Q: What is the target?

A: It is uL30, a protein of the large ribosomal subunit. Every structure and binding outcome here comes from computation, not measurement.

Q: Here is the target sequence: MPKKLKIKLVKSPIGYSWDQKDTVKRLGLKKLNQVVIKDDLPQIRGMIRKVKHLVEVEEIEEGGSNA

The starting antibody Fv is: VH: QVQLVQSGAEVKKPGSSVKVSCKASGYTFTKGYISWVRQAPGQGLEYLGIIEPKYGAVNYNEKFKGRVTITADKSTSTAYMELSSLRSEDTAVYYCARDEGDDYYYSYAMDVWGQGTMVTVSS VL: DVVMTQSPLSLPVTLGQPASISCRSSQSLLWDEDDTQLYWFQQRPGQSPRRLIYKASNRDSGVPDRFSGSGSGTDFTLKISRVEAEDVGVYYCMQDVQEPETFGQGTKLEIK

Structure prediction before any mutation:
């Protein structure tokens, strides 16, 4: 079973490329300091890499998501 | 028709906990977010936190850190807010509200509100 | 936290006259190039809040066209072109640009 990814937007995407802003939106991040949870999938990891300078990521196990 | 129906009024003693429910209907519960806001008598609105029911992500106002727990039950389309270690200052009407969205990429804040739940904390 | 400051806090108005409510934020509410995270809510006496305006200037369905929102950056205004008796209540602005969401203090609109 794949683990979950806890992703927090820690830097504003204003002033960055359209592609990076779109990636933040596709991750479900719509405000600063927001936390989202996503399945640990290659496409999600690819999106995180594109915006690694804007987010903080923590791997979490399914069932242990409240952190 | 989108509707949020909250549990009934509660009277609590200091130091206890309260759990308020918010049952959603008229839309796909996992497509929206549920926010919690309170209003002390004669006072303004104060944000407590928000839950994304699909994945269980919760964001809390740090002011209430450690005292507020927000959860959701997808099988019953119901969100819950629990406030522990109650004080008289927690006396307020507690509201749930939906963030409008057509998917999880976009939302618009608090388009539908519950009727409110009065919580009174007194000795 | 983003601080939201409303003025006036009390607004007595004669029926049929215009009303204007100011909301200022401690930082820009611009999220994306054309996405401003400012909302206006109306709370009539004894009722839950109702959203009037989303994203600074967009009127919700069912909100009379005498209500309008404007502004950008840190300065925002809600206008009522002709106040009616049903407009009595408290009006709140709110920012949704960063956690935690924060509200202005509220403006109580009364008919004099």
């Amino acid at each position: 079973m794949p683990k979950k990814l806890k992703i927090k937007l820690v830097k504003s995407p204003i002033g960055y490329s359209w592609d990076q802003k779109d990636t933040v939106k596709r991750l479900g991040l719509k405000k600063l300091n927001q936390v989202v949870i996503k399945d640990d999938l290659p496409q999600i990891r690819g999106m995180i890499r594109k915006v690694k300078h804007l987010v903080e990521v923590e791997e979490i196990e399914e069932g242990g998501s409240n952190a | 028709q989108v509707q949020l129906v909250q549990s009934g009024a509660e009277v609590k003693k200091p130091g206890s906990s309260v759990k308020v429910s918010c049952k959603a209907s008229g839309y796909t519960f996992t497509k929206g977010y549920i926010s919690w806001v309170r209003q002390a008598p004669g006072q303004g609105l104060e944000y407590l936190g928000i839950i994304e029911p699909k994945y269980g992500a919760v964001n809390y106002n740090e002011k209430f850190k450690g005292r507020v727990t927000i959860t959701a039950d997808k099988s019953t389309s119901t969100a819950y807010m629990e406030l522990s270690s109650l004080r008289s200052e927690d006396t307020a009407v507690y509201y749930c509200a939906r963030d409008e969205g057509d998917d999880y990429y976009y939302s618009y804040a608090m388009d539908v509100w519950g009727q409110g739940t009065m919580v009174t904390v007194s000795s | 936290d983003v601080v939201m400051t409303q003025s006036p806090l009390s607004l007595p108005v004669t029926l049929g006259q215009p009303a204007s409510i100011s909301c200022r934020s401690s930082q820009s509410l611009l999220w994306d190039e054309d996405d401003t995270q400012l909302y206006w809510f109306q709370q009539r006496p004894g009722q839950s809040p109702r959203r009037l305006i989303y994203k600074a200037s967009n009127r919700d369905s069912g909100v009379p066209d005498r209500f309008s929102g404007s502004g950008s950056g840190t300065d925002f205004t809600l206008k009522i072109s002709r106040v009616e008796a049903e407009d009595v209540g408290v009006y709140y602005c709110m920012q949704d640009v960063q956690e935690p969401e924060t509200f202005g203090q509220g403006t109580k609109l009364e008919i004099k």

What is the site like?

A: It combines a lysine-rich helix and loop, carrying K21, K25, K30 and K31, with a strand around V35. Target residues have no prefix, while H: and L: mark the binder's heavy and light chains, each numbered sequentially. The baseline is the best design so far.

Q: The first mutant has N to Q at position H:59, W to E at L:31 and E to I at L:99. H:N59 hydrogen-bonds to V35's backbone, L:W31 lies against L9, P13 and K30 through L32, and L:E99 salt-bridges K31. What's the verdict?

A: Unfavourable, with much weaker predicted binding. L:E31 only grazes I14, H:Q59 loses the hydrogen bond, and L:I99 still packs but cannot pair charges. These losses probably add up.

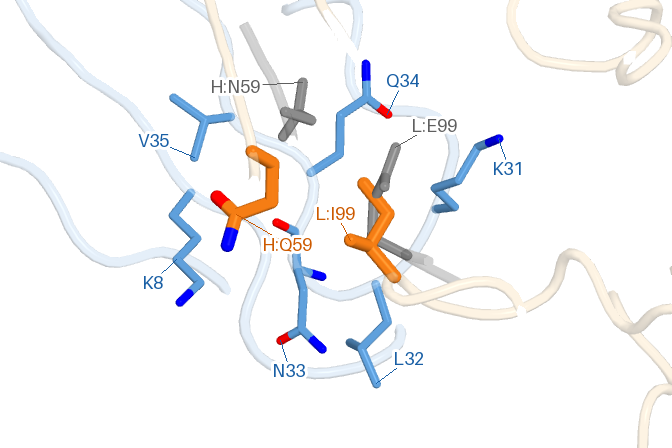
E to I at L:99 and N to Q at H:59 near K31, N33 and V35, with old side chains gray, new ones orange and target residues blue. The close-ups each come from a single predicted structure, whose polar contacts are dashed; the text follows the consensus of the predictions, so the two can differ.

Q: Next come G to L at position H:56, N to Q at H:59 and D to N at L:96. The originals respectively brush I37, bond to V35 and salt-bridge K31. What happens to predicted affinity?

A: It is predicted to stay about the same. H:L56 grazes N66, H:Q59 now bonds to the backbones of N33 and V35, and L:N96 hydrogen-bonds to K31. The new bonds seem to substitute adequately.

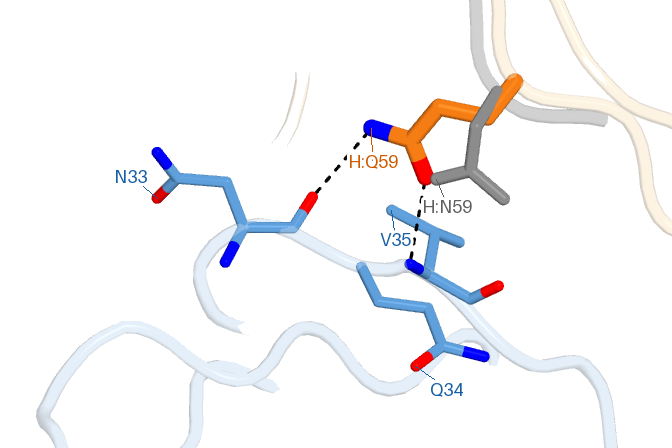
N to Q at H:59, beside N33, Q34 and V35.

Q: Take W to L at position L:31 alone, replacing the ring that spans the loops and bonds to K30's backbone. Would weaker binding be expected?

A: Yes, weaker binding is predicted. Leucine packs only against K30. Being hydrophobic is apparently not enough without tryptophan's broad surface.

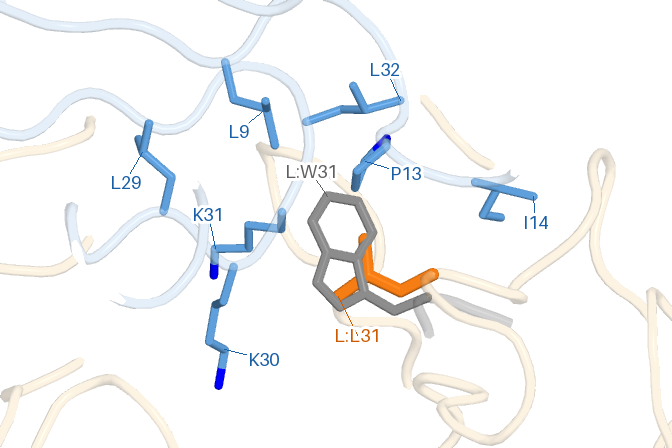
W to L at L:31, among L9, P13 and K30 through L32.

Q: What is the expected effect of G to I at position H:56, D to Q at L:96 and E to D at L:101? The glycine skims I37, and both acids pair with K31.

A: They are expected to enhance binding, and all three enter the baseline. H:I56 still skims I37, L:Q96 rests against K31 without a salt bridge, and L:D101 keeps its bridge. These contacts don't explain the gain.

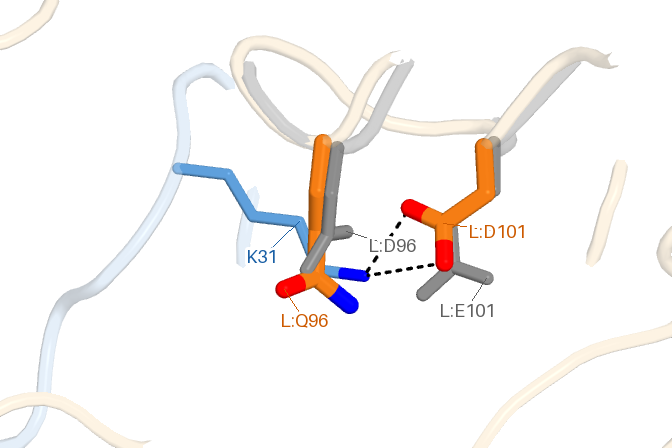
D to Q at L:96 and E to D at L:101, around K31.

Q: H:Y33 lightly touches G28, K30 and Q34, H:Y104 contacts D22 and R26, and L:Q98 leans on L32. Are Y to F at position H:33, Y to D at H:104 and Q to A at L:98 predicted to favour binding?

A: They disfavour it in the prediction. H:F33 only grazes Q34, H:D104 has no stable contact, and L:A98 scarcely reaches L32. Lost packing is a plausible cause, though no edit is isolated.

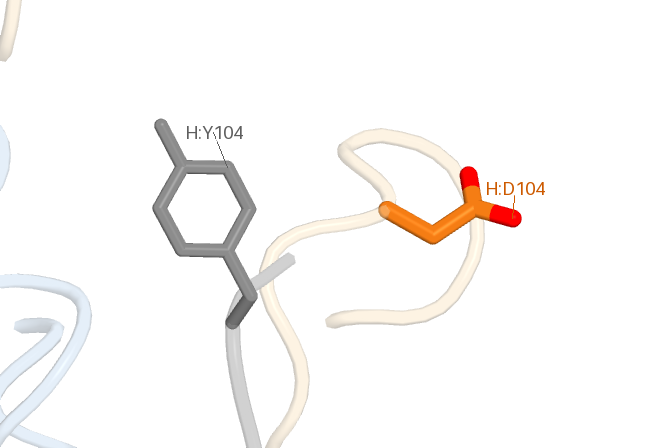
Y to D at H:104, with the old binder overlaid on the new pose and no target residue close enough to draw.

Q: What would you anticipate from Y to E at position H:33 alone, given that tyrosine's faint contact around K30?

A: An improvement in predicted binding, and this becomes the baseline. H:E33 forms a salt bridge with K30, so a marginal contact gives way to a charge pair, the likely source of the gain.

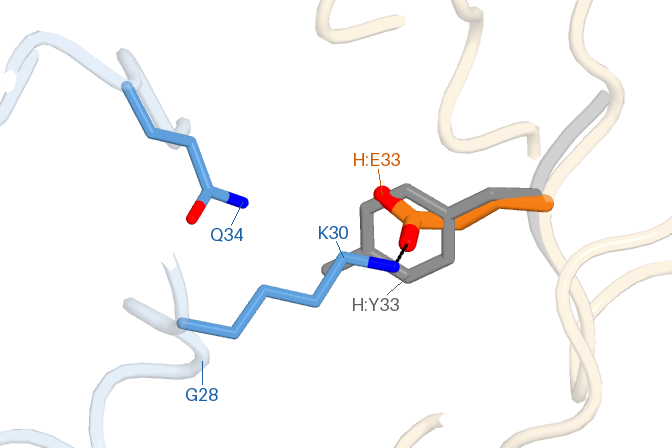
Y to E at H:33, near G28, K30 and Q34.

Q: What's the verdict on N to I at position H:59, W to D at L:31 and E to Q at L:99? The originals hold V35's backbone, the patch around P13, and K31.

A: Strongly unfavourable for predicted binding. No reliable pose emerges, so the new contacts are unknown. Disturbing three anchors together is probably too much.

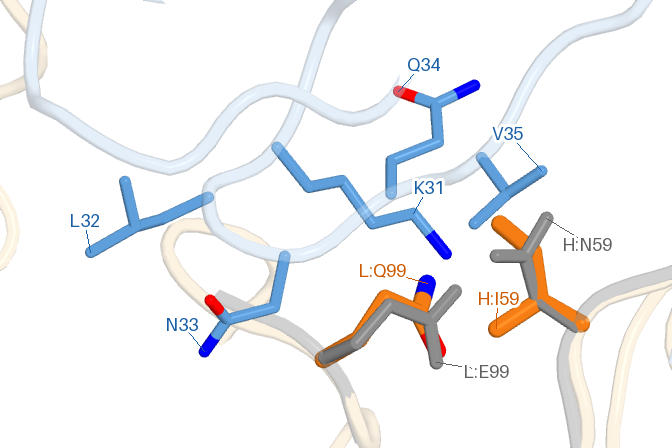
E to Q at L:99 and N to I at H:59, overlaid on the baseline's pose beside K31 through V35.

Q: H:Y104 now rests against K25 and R26. Tell me what Y to D at position H:104 alone does to modelled affinity.

A: It leaves predicted affinity about level. The aspartate finds no lasting partner, while H:Y55 gains contact with D39. The ring at H:104 appears dispensable, but the baseline stays.

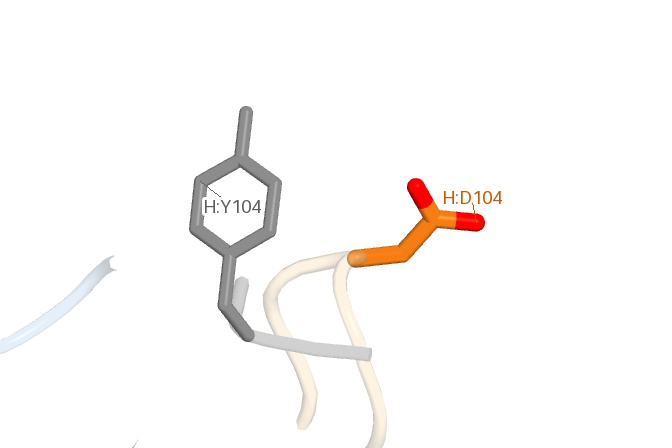
Y to D at H:104, with the old binder superimposed on the new pose and no target residue in drawing range.

Q: L:Q98 sits against L32. Would the mutant with Q to M at position L:98 be expected to bind less well?

A: No, comparable binding is predicted. Methionine covers the same leucine, suggesting that packing matters more here than the amide.

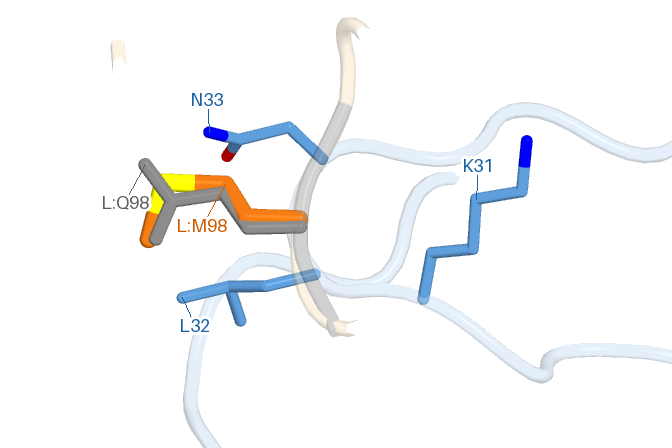
Q to M at L:98, beside K31, L32 and N33.

Q: What is expected from V to T at position H:58, Y to E at H:106 and Q to V at L:98? H:V58's backbone bonds to N66, H:Y106 has no regular partner, and L:Q98 meets L32.

A: Essentially no effect on binding is expected. H:T58 adds a bond to N66, and L:V98 still meets L32. H:E106 gains a salt bridge to K25 as L:D32 loses its own, perhaps an even trade.

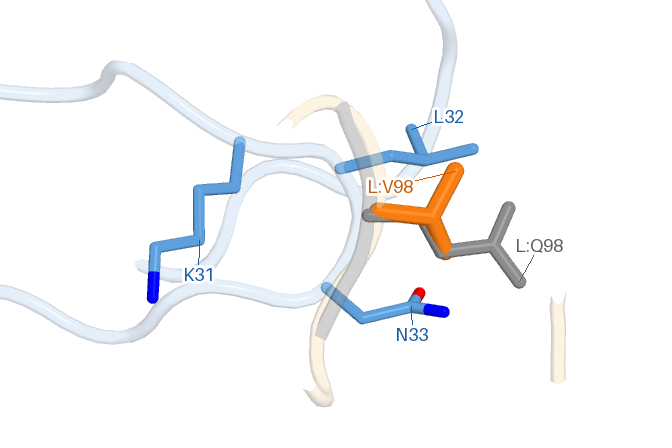
Q to V at L:98, near K31, L32 and N33.

Q: Comment on V to L at position H:58, Y to S at H:104 and E to I at L:99. The valine bonds to N66, the tyrosine covers K25 and R26, and the glutamate pairs with K31.

A: This mutant is predicted to disfavour binding. Backbone bonds to N66 and L32 survive, but H:S104 disengages, and the salt bridges from L:E99 to K31 and H:D99 to K30 disappear. Poorer charge pairing is the likely cost.

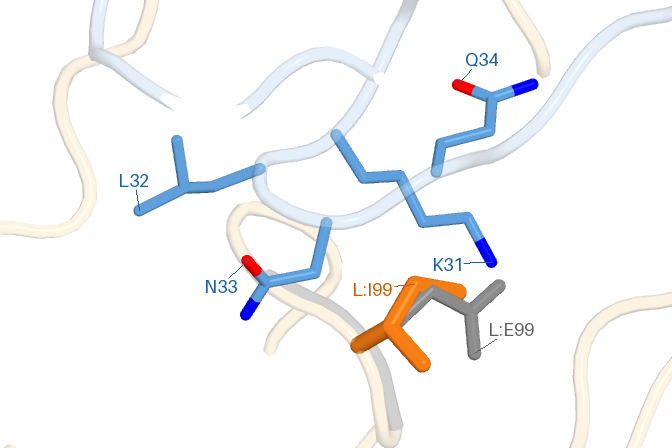
E to I at L:99, alongside K31 through Q34.

Q: What would you anticipate from V to F at position H:58, Y to N at H:104 and W to S at L:31? The originals touch N66, the helix and the patch around P13, respectively.

A: A steep decline in modelled binding. Neither new heavy-chain residue holds a contact, and L:S31 merely brushes I14 and K30. Given the earlier leucine result, losing tryptophan probably contributes.

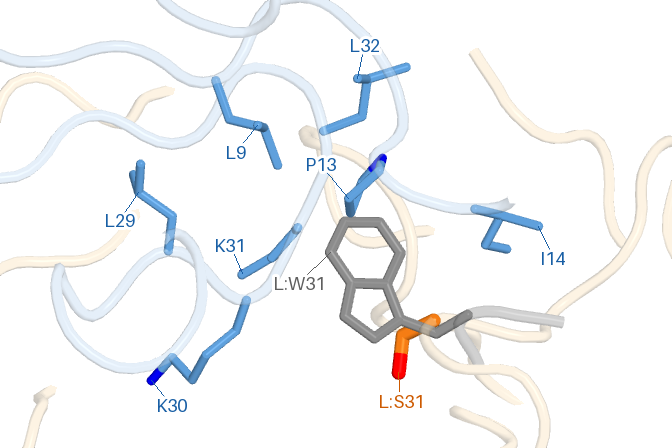
W to S at L:31, among P13, I14 and K30.

Q: What's the verdict on Y to V at position H:104, D to R at L:32 and Q to N at L:98? The tyrosine covers K25 and R26, the aspartate salt-bridges K21 and K25, and the glutamine meets the target's L32.

A: Unfavourable, with weaker predicted binding. H:V104 and L:R32 both touch K25, and L:N98 adds a bond to N33. Arginine loses the salt bridges and puts positive charge beside lysines, which may outweigh that addition.

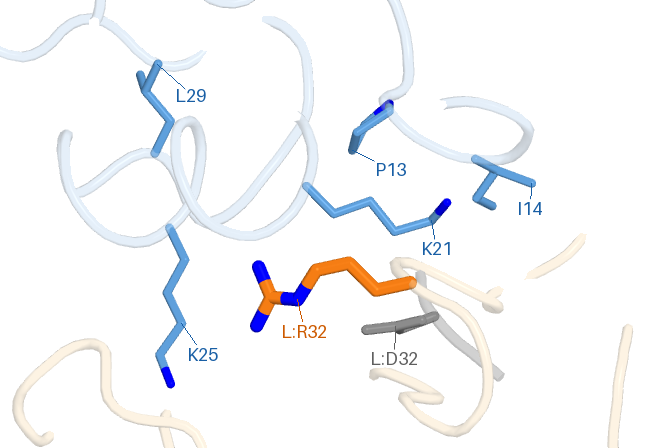
D to R at L:32, near P13, K21 and K25.

Q: What do N to H at position H:59, Y to S at H:104 and E to N at L:99 do to computed affinity? The originals engage V35's backbone, the helix and K31.

A: They lower predicted affinity sharply, leaving no trustworthy pose to inspect. Since H:Y104 seems dispensable, suspicion falls on the other two edits.

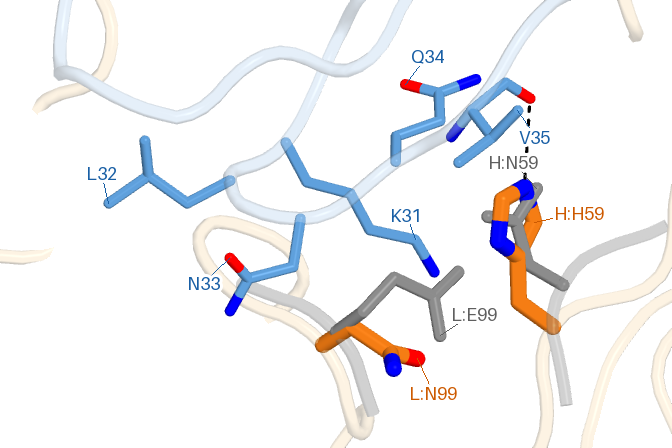
E to N at L:99 and N to H at H:59, placed on the baseline's pose beside K31 through V35.

Q: H:A57 nestles against V36 and I37, H:S107 hydrogen-bonds to K30, and L:E33 grazes K21. Would A to V at position H:57, S to Y at H:107 and E to D at L:33 be expected to weaken binding?

A: Yes, weaker binding is predicted. H:V57 keeps only V36, and neighbouring H:Y55 loses I37 and K38. H:Y107 touches K30 without the hydrogen bond, while L:D33 still grazes K21. The added bulk may spoil a close fit.

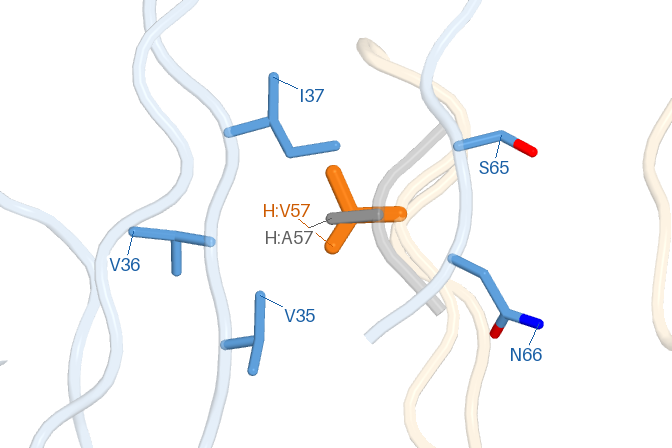
A to V at H:57, beside V35, V36 and I37.

Q: What is expected from E to W at position H:33, I to Y at H:50 and V to N at H:58? The glutamate pairs with K30, the isoleucine brushes K30 and K31, and the valine bonds to N66.

A: They are expected to diminish binding greatly. H:W33 lies against K30 and Q34 with no salt bridge, and H:N58 loses N66. H:Y50 bonds to V35's backbone while H:N59 lets go of it, so the larger rings may be displacing useful polar contacts.

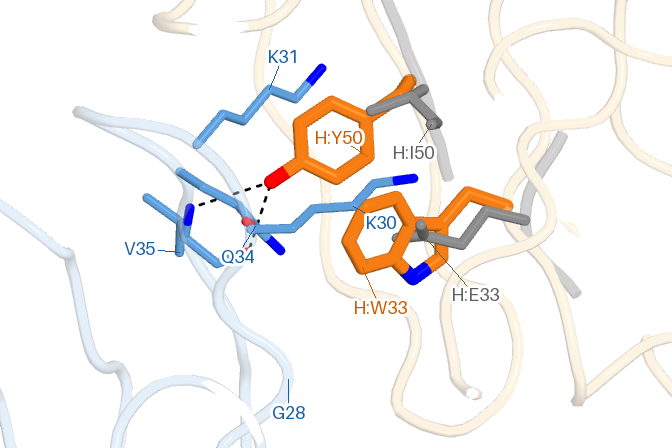
E to W at H:33 and I to Y at H:50, near K30, Q34 and V35.

Q: Are G to V at position H:101, Y to D at H:104 and D to I at L:32 predicted to favour binding? The glycine has no stable contact, the tyrosine covers K25 and R26, and the aspartate pairs with K21 and K25.

A: They favour it in the prediction, and all three join the baseline. L:I32 packs against P13, K21 and K25, H:D104's backbone bonds to K25, and H:V101 makes no lasting contact. H:Y105 and H:Y106 settle against R26 and K25. Packing on proline and the lysines' hydrocarbon stems may outweigh the lost salt bridges and L:E33's new proximity to the like-charged D22. The H:104 edit is neutral alone, so the gain seems to need at least one of the others.

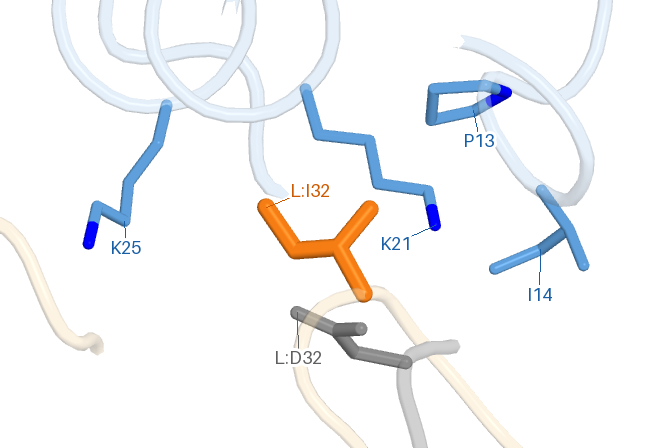
D to I at L:32, among P13, I14, K21 and K25.

Q: Which design is best overall?

A: This latest baseline, with a confidently modelled interface and far better predicted binding than the start. It carries H:E33, H:I56, H:V101, H:D104, L:I32, L:Q96 and L:D101.

Its sequence is: VH: QVQLVQSGAEVKKPGSSVKVSCKASGYTFTKGEISWVRQAPGQGLEYLGIIEPKYIAVNYNEKFKGRVTITADKSTSTAYMELSSLRSEDTAVYYCARDEVDDDYYSYAMDVWGQGTMVTVSS VL: DVVMTQSPLSLPVTLGQPASISCRSSQSLLWIEDDTQLYWFQQRPGQSPRRLIYKASNRDSGVPDRFSGSGSGTDFTLKISRVEAEDVGVYYCMQQVQEPDTFGQGTKLEIK

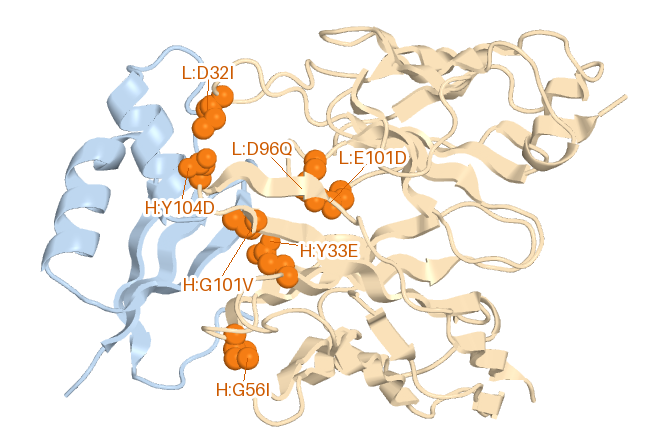
The whole final complex, with the target pale blue, the binder pale orange and side chains changed from the start as orange spheres.

Q: What does this target want from a binder?

A: The predictions favour acids around the loop lysines: H:E33 and H:D99 for K30, and L:E99 and L:D101 for K31. They favour the broad ring of L:W31 over L9 and P13, with backbone bonds from L:V97 and L:E99 to the target's L32. Along the strand, a small H:A57 and a hydrogen-bonding amide at H:59 appear to suit, though that evidence comes from combined edits. The helix accepts hydrophobic packing from L:I32 and the heavy-chain tyrosines, while H:104 and L:98 tolerate some variation.

They argue against replacing L:W31 and, less directly, against removing the acid at L:99, putting positive charge at L:32, or crowding H:33, H:50, H:57 and H:107 with bulkier side chains.